The starting design is an antibody Fv modelled against a sporulation protein from an Oscillospiraceae bacterium. It sits on a surface made mostly of β-strands, with all six CDRs taking part. Every structure here is computed, and each verdict comes from a predicted interface score, with no affinity measured.

Target, possibly one domain of the protein: MRQKSDLLARAIRYLDIPREALPGGFGITVSGQSSMTVRGCRRILHYSAERIRLLLGGKRALSICGRGLVCTVFEGGQATVEGLIETIGFEEVKRDAP

Starting design: VH: EVQLQQSGPELVKPGASVKISCKTSGYTSTDHNYYWVKQSLGKSLEWIGGNYRHKPGATYKQFFKGKATLTVDKSSSTAYMELRSLTSEDSAVYYCARLDFYRGEHELFWGQGTSVTVSS VL: DIVMTQSQKFMSTSVGDRVSVTCKSSQNIISALAWYQQKPGQSPKALIYSASSRYSGVPDHFTGSGSGTDFTLTISNVQSADLAEYFCQQSLNFPYTFGGGTKLEIK

The predicted pose of the binder on its target:
Amino acid sequence: MRQKSDLLARAIRYLDIPREALPGGFGITVSGQSSMTVRGCRRILHYSAERIRLLLGGKRALSICGRGLVCTVFEGGQATVEGLIETIGFEEVKRDAP
Amino acid sequence: EVQLQQSGPELVKPGASVKISCKTSGYTSTDHNYYWVKQSLGKSLEWIGGNYRHKPGATYKQFFKGKATLTVDKSSSTAYMELRSLTSEDSAVYYCARLDFYRGEHELFWGQGTSVTVSS
Amino acid sequence: DIVMTQSQKFMSTSVGDRVSVTCKSSQNIISALAWYQQKPGQSPKALIYSASSRYSGVPDHFTGSGSGTDFTLTISNVQSADLAEYFCQQSLNFPYTFGGGTKLEIK
Repeated sequence: MRQKSDLLARAIRYLDIPREALPGGFGITVSGQSSMTVRGCRRILHYSAERIRLLLGGKRALSICGRGLVCTVFEGGQATVEGLIETIGFEEVKRDAP
Repeated sequence: EVQLQQSGPELVKPGASVKISCKTSGYTSTDHNYYWVKQSLGKSLEWIGGNYRHKPGATYKQFFKGKATLTVDKSSSTAYMELRSLTSEDSAVYYCARLDFYRGEHELFWGQGTSVTVSS
Repeated sequence: DIVMTQSQKFMSTSVGDRVSVTCKSSQNIISALAWYQQKPGQSPKALIYSASSRYSGVPDHFTGSGSGTDFTLTISNVQSADLAEYFCQQSLNFPYTFGGGTKLEIK
């Protein structure tokens, strides 16, 4: 397959975020606004009651904003965040600031 | 208003088992986690394990695998801890704790503690 | 397991004073730290989660601070009701370990 990275990337974007924890992949399950389980999480980058940031595979981070947030499970590549979730966003992990 | 009521004190012989109950009254939240803490005579708190609603089965500190069994009966809002093969080193006060989530707040409730004394 | 160390076992203070209870973790726990108060003969009571966030109903003279490996619970304008033992707990990874406790005595 020539230009295989483009075709693979388009196939991945067409599908829902993978439910399985494949190498470099991740999955997200949200239950209402009260909890989120992230599979394929590598590290916690930021931890506060208002914002939790999780490092995903590659250069991506997941930013979870809300109120009363805690990470109740963090093991085996799973992170579970509970509280009131208001905003969920993907961010690029930056190296442009020191 | 919301209370965690633990079962009463236990005085037992070495080798026995005990099952401690932790019943929640005055509340019906579905968004909660239970965990258990051991407090040895006069000093430190030690996390035993817990039942976390987004994780199948119970989670245990390694030392307590095989010693403790943690279960939850959702219909009665009661958490249980069974301790087996008791020795004098298991003599302690055992607390249950329940972390509830509601509308951007969370509350942590504690039981009154259950004293377990293992006579040698 | 992450070891939580409270280097001072006992602290003595007077009503109206400001006191700081310290806690160190054996590895970076970011801000995943809780503080508990245990009065004599009572079960623990949660004060602080996520290093600096107070639980509902906790008086504002309890202030949590720190991140990474060094954490502090500051009790300003100490009251006689603050006579208790104070424990830190990390909540980053299982098992969620506690510090050894710091007993606050009021003169």

Numbering is sequential along each chain. VH N33 hydrogen-bonds to target E82, while VH R53 and K55 form salt bridges with target E82 and E75, respectively. VH Y52 and VL F94 lie against target V73, and VL Y96 hydrogen-bonds to the backbone of target T72. Further along, VL I30, A32 and L92 cover target I44 and Y47. Each candidate is made from, and compared with, the incumbent: the best design so far.

With VH N33H, the modelled interface deteriorates sharply. The asparagine in CDR-H1 hydrogen-bonds to target E82, whereas the histidine candidate cannot be placed reliably. A larger, rigid ring may not fit where the amide meets the carboxylate.

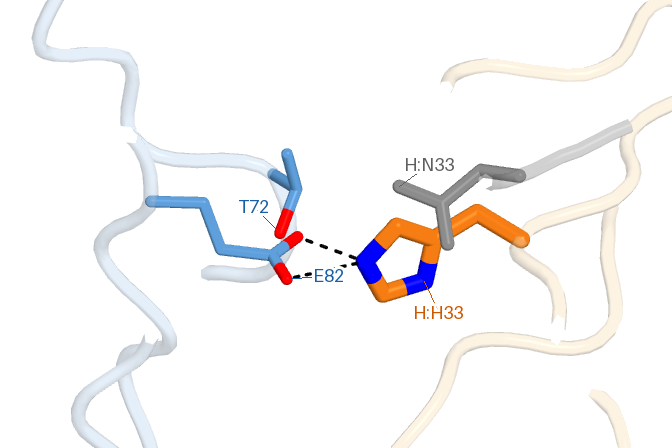
VH N33H beside target T72 and E82, with the old side chain gray, the new one orange and target residues blue. The close-ups each come from a single predicted structure, whose polar contacts are dashed; the description keeps to bonds found in a majority of the models.

VL S91G is about level by the score, so the incumbent stays. Serine and glycine alike only graze target Y47 and C71 from CDR-L3. Elsewhere, VH H54 gains packing with target E82 and VL N93 a hydrogen bond to the backbone of target F74, while VH Y52 loses its packing with target V73. These shifts may cancel out.

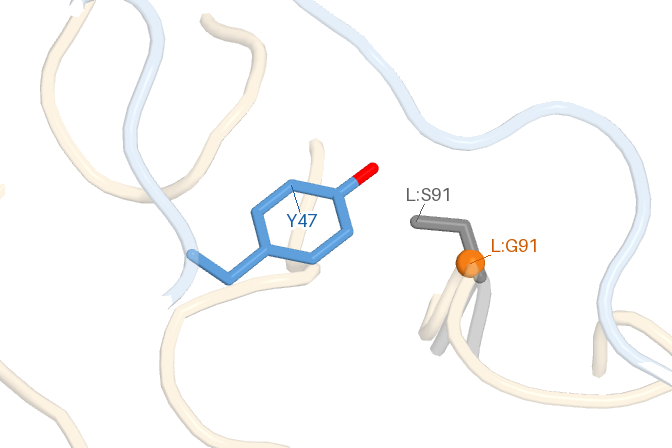
VL S91G next to target Y47.

VH R103Y underperforms badly in silico. This CDR-H3 arginine has no stable contact with the target, yet the tyrosine candidate finds no dependable binding mode. The contacts do not explain the loss.

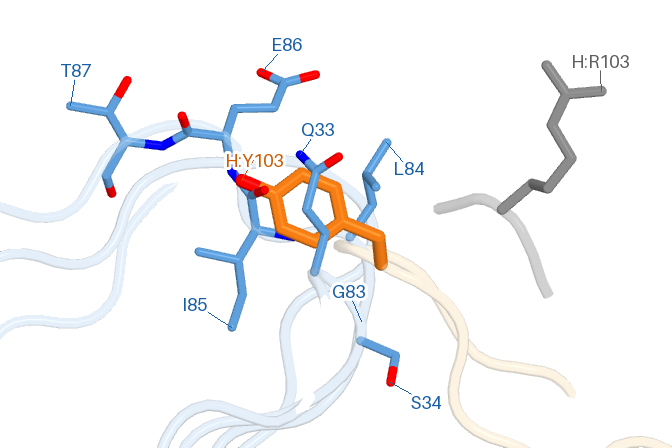
VH R103Y laid onto the incumbent's pose, near target Q33, S34 and G83 through T87.

VH R53Y is far less likely to bind, by the model. Tyrosine cannot reproduce the salt bridge from CDR-H2 to target E82, and the complex becomes uncertain. Losing the positive charge is a plausible cause.

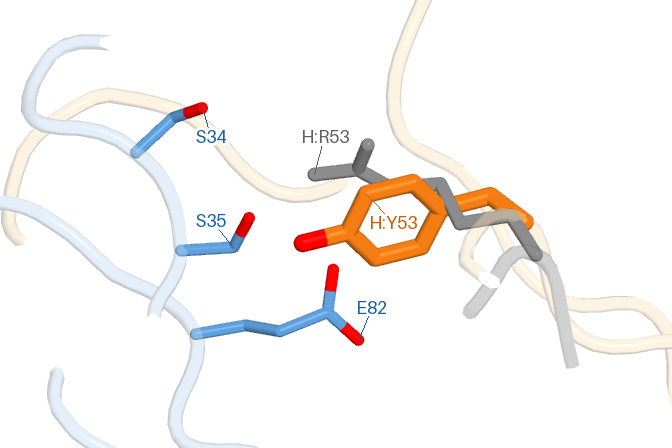
VH R53Y overlaid on the incumbent's pose, with target S34, S35 and E82.

VL A32V leaves the modelled interface about as good as before and is not kept. Valine rests against target Y47 just as alanine does, but VL I30 loses its packing with that tyrosine, and VL S50 with target S48. The extra bulk in CDR-L1 seems to be accommodated at its neighbours' expense.

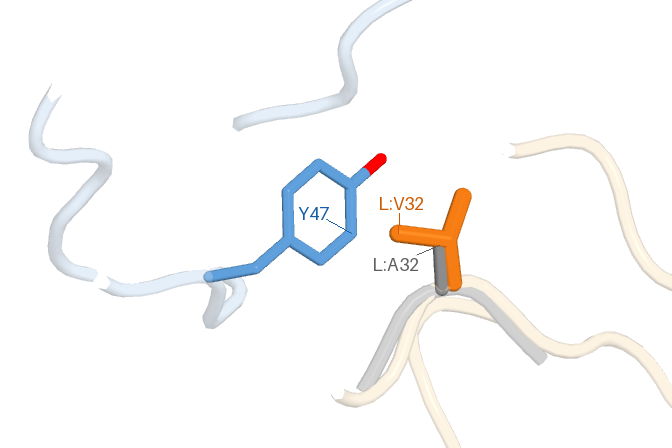
VL A32V beside target Y47.

VH R53T is far inferior by the score. The arginine's salt bridge to target E82 is removed again, and no trustworthy pose emerges. Since a small polar residue fails as a large aromatic does, the position probably depends on arginine's charge and reach.

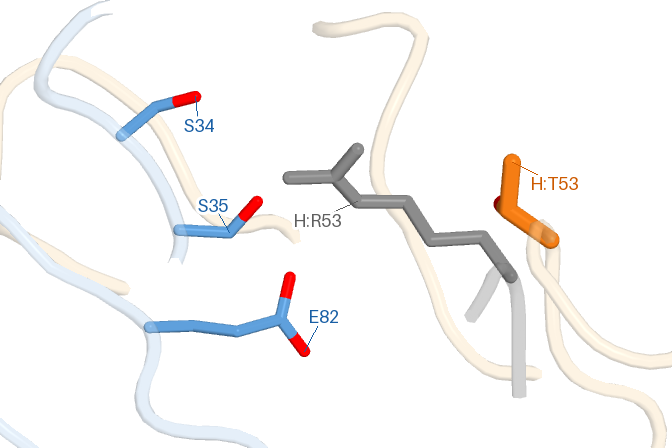
VH R53T superimposed on the incumbent's pose, with target S34, S35 and E82.

VH H54Q underperforms in silico. Glutamine keeps the hydrogen bond from CDR-H2 to target S35 and adds packing with target T80, while VH Y52 picks up target T72. However, the backbone hydrogen bond to target Q78 disappears, and it may be worth more than the added packing.

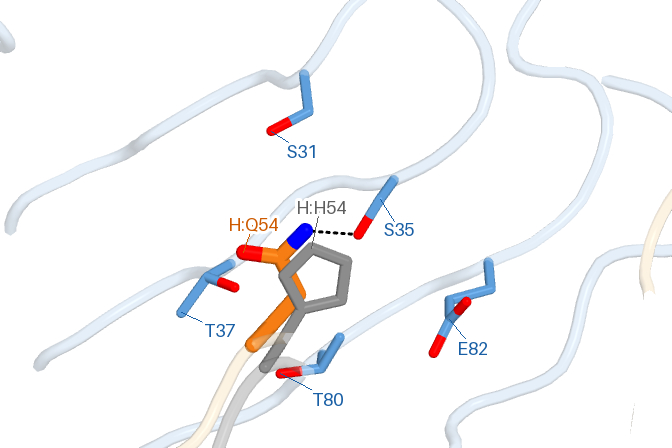
VH H54Q among target S31, S35, T37, T80 and E82.

VL N93D is expected to hurt greatly. The asparagine in CDR-L3 only brushes target F74, but with aspartate the model cannot settle on a complex. The two side chains are almost the same shape, which suggests a charge effect, perhaps repulsion from nearby target E75.

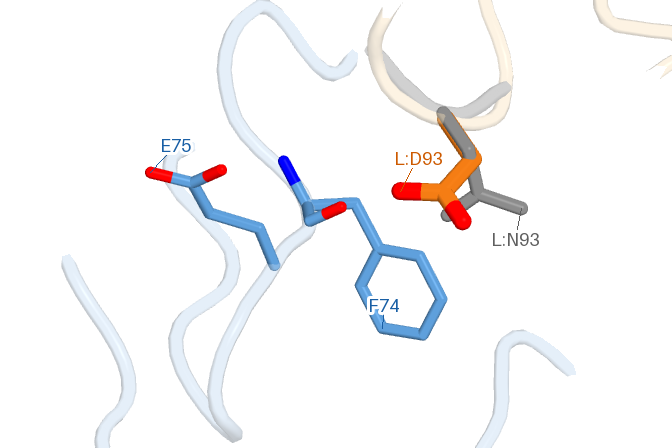
VL N93D laid onto the incumbent's pose, beside target F74 and E75.

VH K55S makes the modelled interface deteriorate severely. Lysine reaches from CDR-H2 to pair with target E75. Serine is short and neutral, and its candidate has no reliable placement. This second salt bridge appears to matter too.

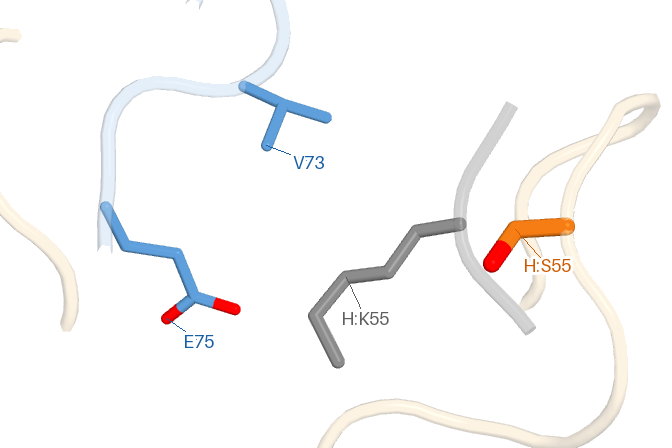
VH K55S overlaid on the incumbent's pose, with target V73 and E75.

VL S31E is much less likely to bind, by the model. The serine in CDR-L1 makes only glancing contact with target Y47, and the glutamate candidate's position is unresolved. A longer, charged side chain may be hard to accommodate so close to the target strand.

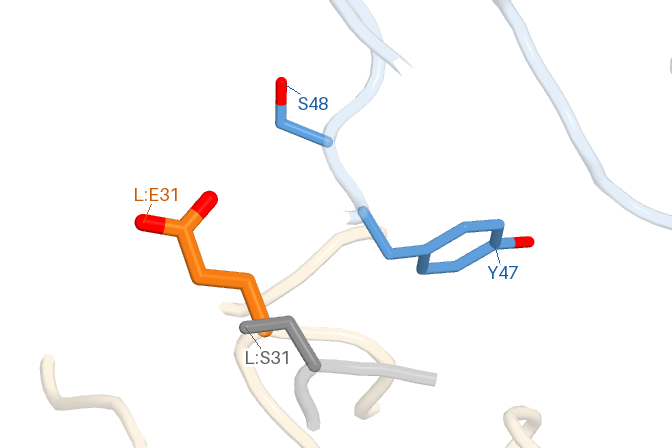
VL S31E near target Y47 and S48.

VL Y96G underperforms by a wide margin in silico. Tyrosine hydrogen-bonds from CDR-L3 to the backbone of target T72, while glycine yields no convincing complex. The likely cost is the loss of a side chain that can reach that backbone, possibly along with a looser loop.

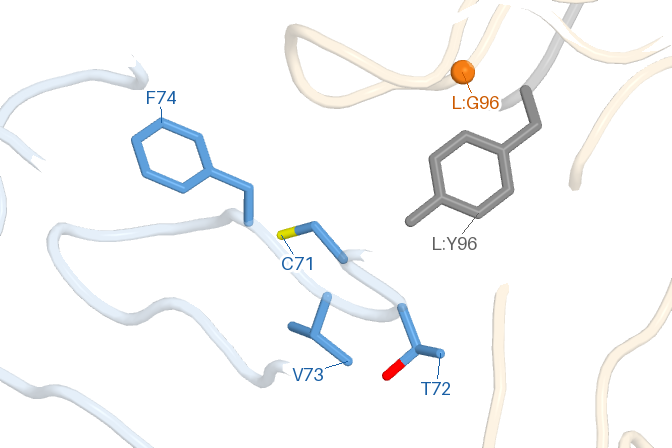
VL Y96G opposite target C71, T72, V73 and F74.

VH R103W is greatly inferior by the score. As with tyrosine, the pose becomes uncertain even though the arginine has no lasting target partner. Its charge or its influence on the shape of CDR-H3 could matter, but the contacts give no answer.

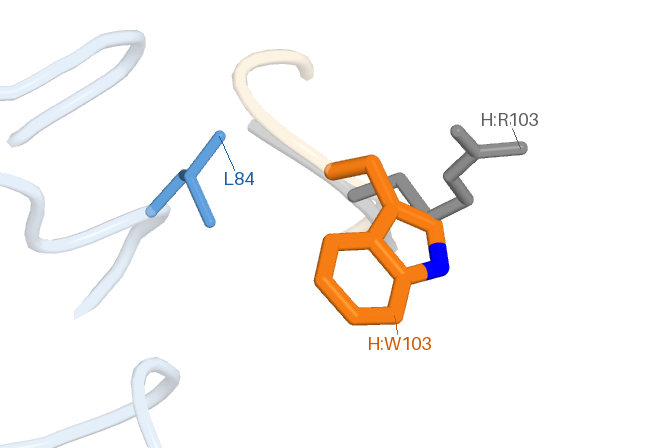
VH R103W near target L84.

VL S50D is expected to hurt badly. The serine in CDR-L2 sits against target S48, and the aspartate candidate cannot be positioned with confidence. Burying a carboxylate there without a compensating charge would probably be costly. The starting design remains the incumbent.

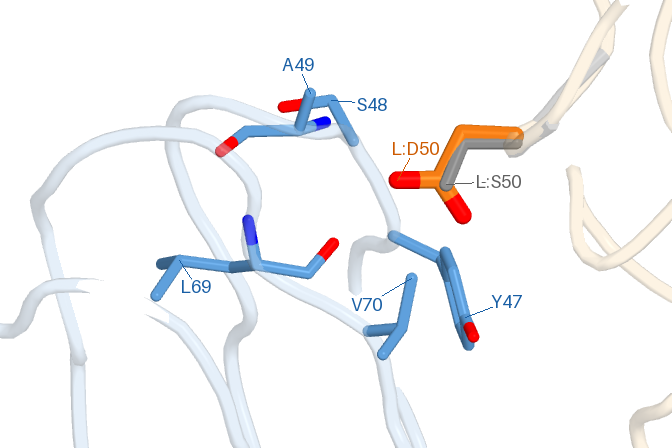
VL S50D superimposed on the incumbent's pose, with target Y47, S48, A49, L69 and V70.

VL I30F outperforms the starting design by a wide margin in silico and becomes the incumbent. Isoleucine touches target I44 and Y47, whereas phenylalanine spreads from CDR-L1 across target I44, L45, H46 and Y47. Next door, VL S31 gains a backbone-to-backbone hydrogen bond with target Y47 and packs against target S48, and VL L92 now reaches target Y47 as well. Packing is lost between VH H106 and target G68, and between VL S50 and target S48. The broad ring seems to suit this partly hydrophobic stretch and may seat the loop where its backbone can pair with the target strand.

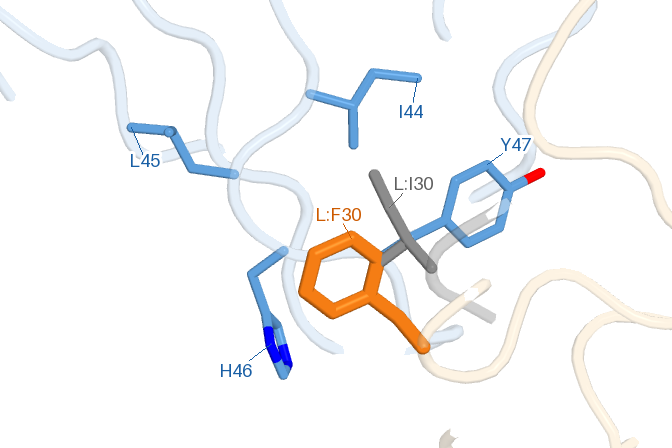
VL I30F alongside target I44, L45, H46 and Y47.

VH N33A, made with VL I30F in place, is inferior by the score. Alanine gives up the hydrogen bond to target E82 and makes no stable contact in return. With both a larger and a smaller replacement losing, asparagine appears to offer a suitable donor at a suitable length.

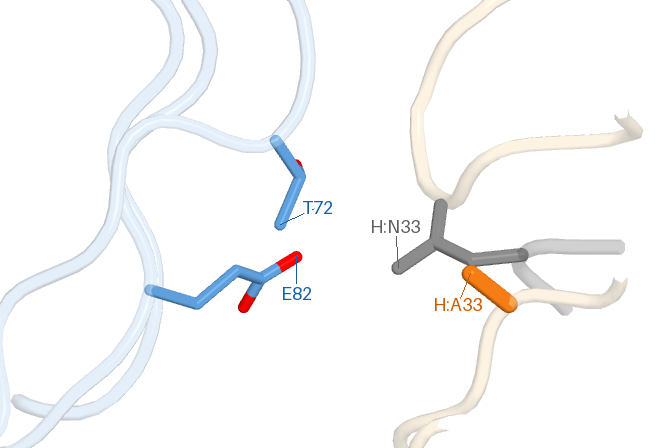
VH N33A beside target T72 and E82.

With VL Y96K, the modelled interface improves, and the change joins VL I30F in the incumbent. Tyrosine hydrogen-bonds to the backbone of target T72, while lysine bonds to the backbones of both target C71 and T72. Its flexible chain ends in an ammonium group that can donate to several carbonyls at once. Taken with the glycine result, this suggests that the position needs reach and hydrogen-bond donation more than a ring.

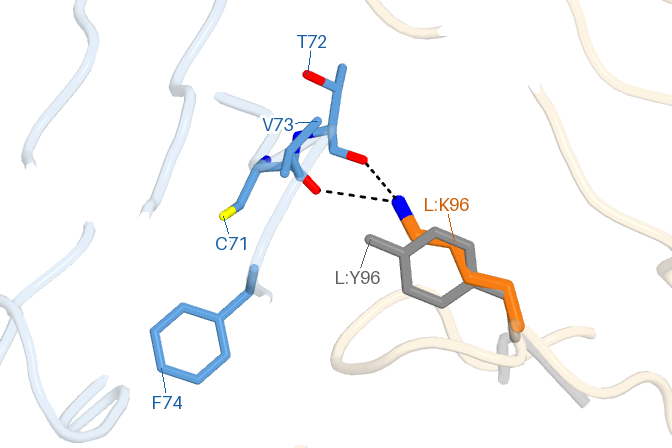
VL Y96K opposite target C71, T72, V73 and F74.

VH Y52G is less likely to bind, by the model, and is not kept. The tyrosine in CDR-H2 lies against target V73, which glycine hardly reaches. VH N33 gains packing with target T72, and VH K55 and T59 with target E75. Meanwhile VL F30 loses target I44, and VL K96 loses its hydrogen bonds to the backbone of target C71 and T72. Because the effects extend to the other chain, the ring may help set how the whole Fv sits.

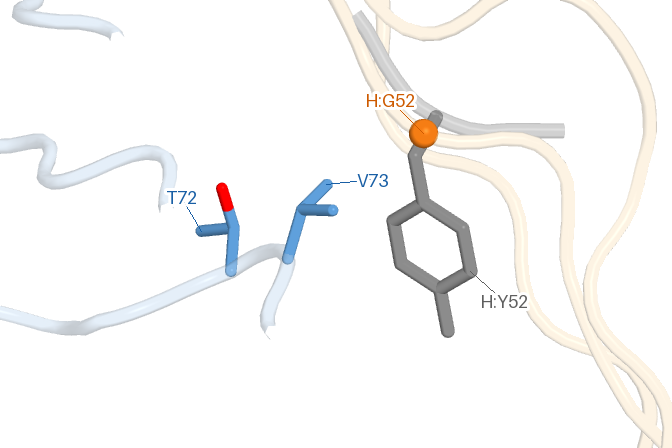
VH Y52G near target T72 and V73.

The best design overall is VL I30F + Y96K, with VH unchanged. It is far superior to the starting design by the score, and its interface is predicted with confidence.

Final design: VH: EVQLQQSGPELVKPGASVKISCKTSGYTSTDHNYYWVKQSLGKSLEWIGGNYRHKPGATYKQFFKGKATLTVDKSSSTAYMELRSLTSEDSAVYYCARLDFYRGEHELFWGQGTSVTVSS VL: DIVMTQSQKFMSTSVGDRVSVTCKSSQNIFSALAWYQQKPGQSPKALIYSASSRYSGVPDHFTGSGSGTDFTLTISNVQSADLAEYFCQQSLNFPKTFGGGTKLEIK

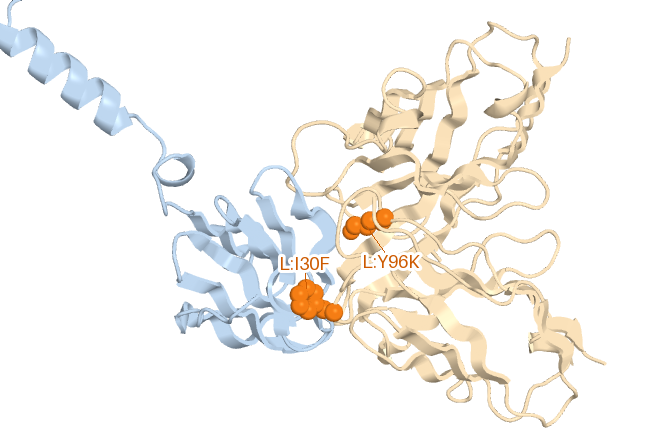
The final complex, with the target pale blue, the binder pale orange and the side chains from VL I30F + Y96K as orange spheres.

Against this target, the predictions favor a binder that meets the exposed glutamates with positive charges and hydrogen-bond donors. VH R53 and the compact amide of VH N33 serve target E82, and VH K55 serves target E75, joined in the final design by VH T59. They also favor aromatic rings laid on the strands: phenylalanine at VL 30 over target I44 through Y47, and tyrosine at VH 52 against target V73.

The target's backbone offers further anchors. The model prefers a long donor at VL 96, with lysine the best of those tried, for target C71 and T72. It prefers serine to glutamate at VL 31, whose main chain pairs with target Y47, and histidine to glutamine at VH 54, which keeps the backbone hydrogen bond to target Q78. VH F101 and H106 and VL Y49, L92 and F94 complete the predicted interface, though no candidate tests them.

The predictions argue against acidic residues at VL 31, 50 and 93, neutral replacements for VH R53 or K55, and glycine at VH 52 or VL 96. They also disfavor aromatics in place of VH R103, even though that arginine shows no stable contact. Glycine at VL 91 and valine at VL 32 are tolerated, but neither is expected to help.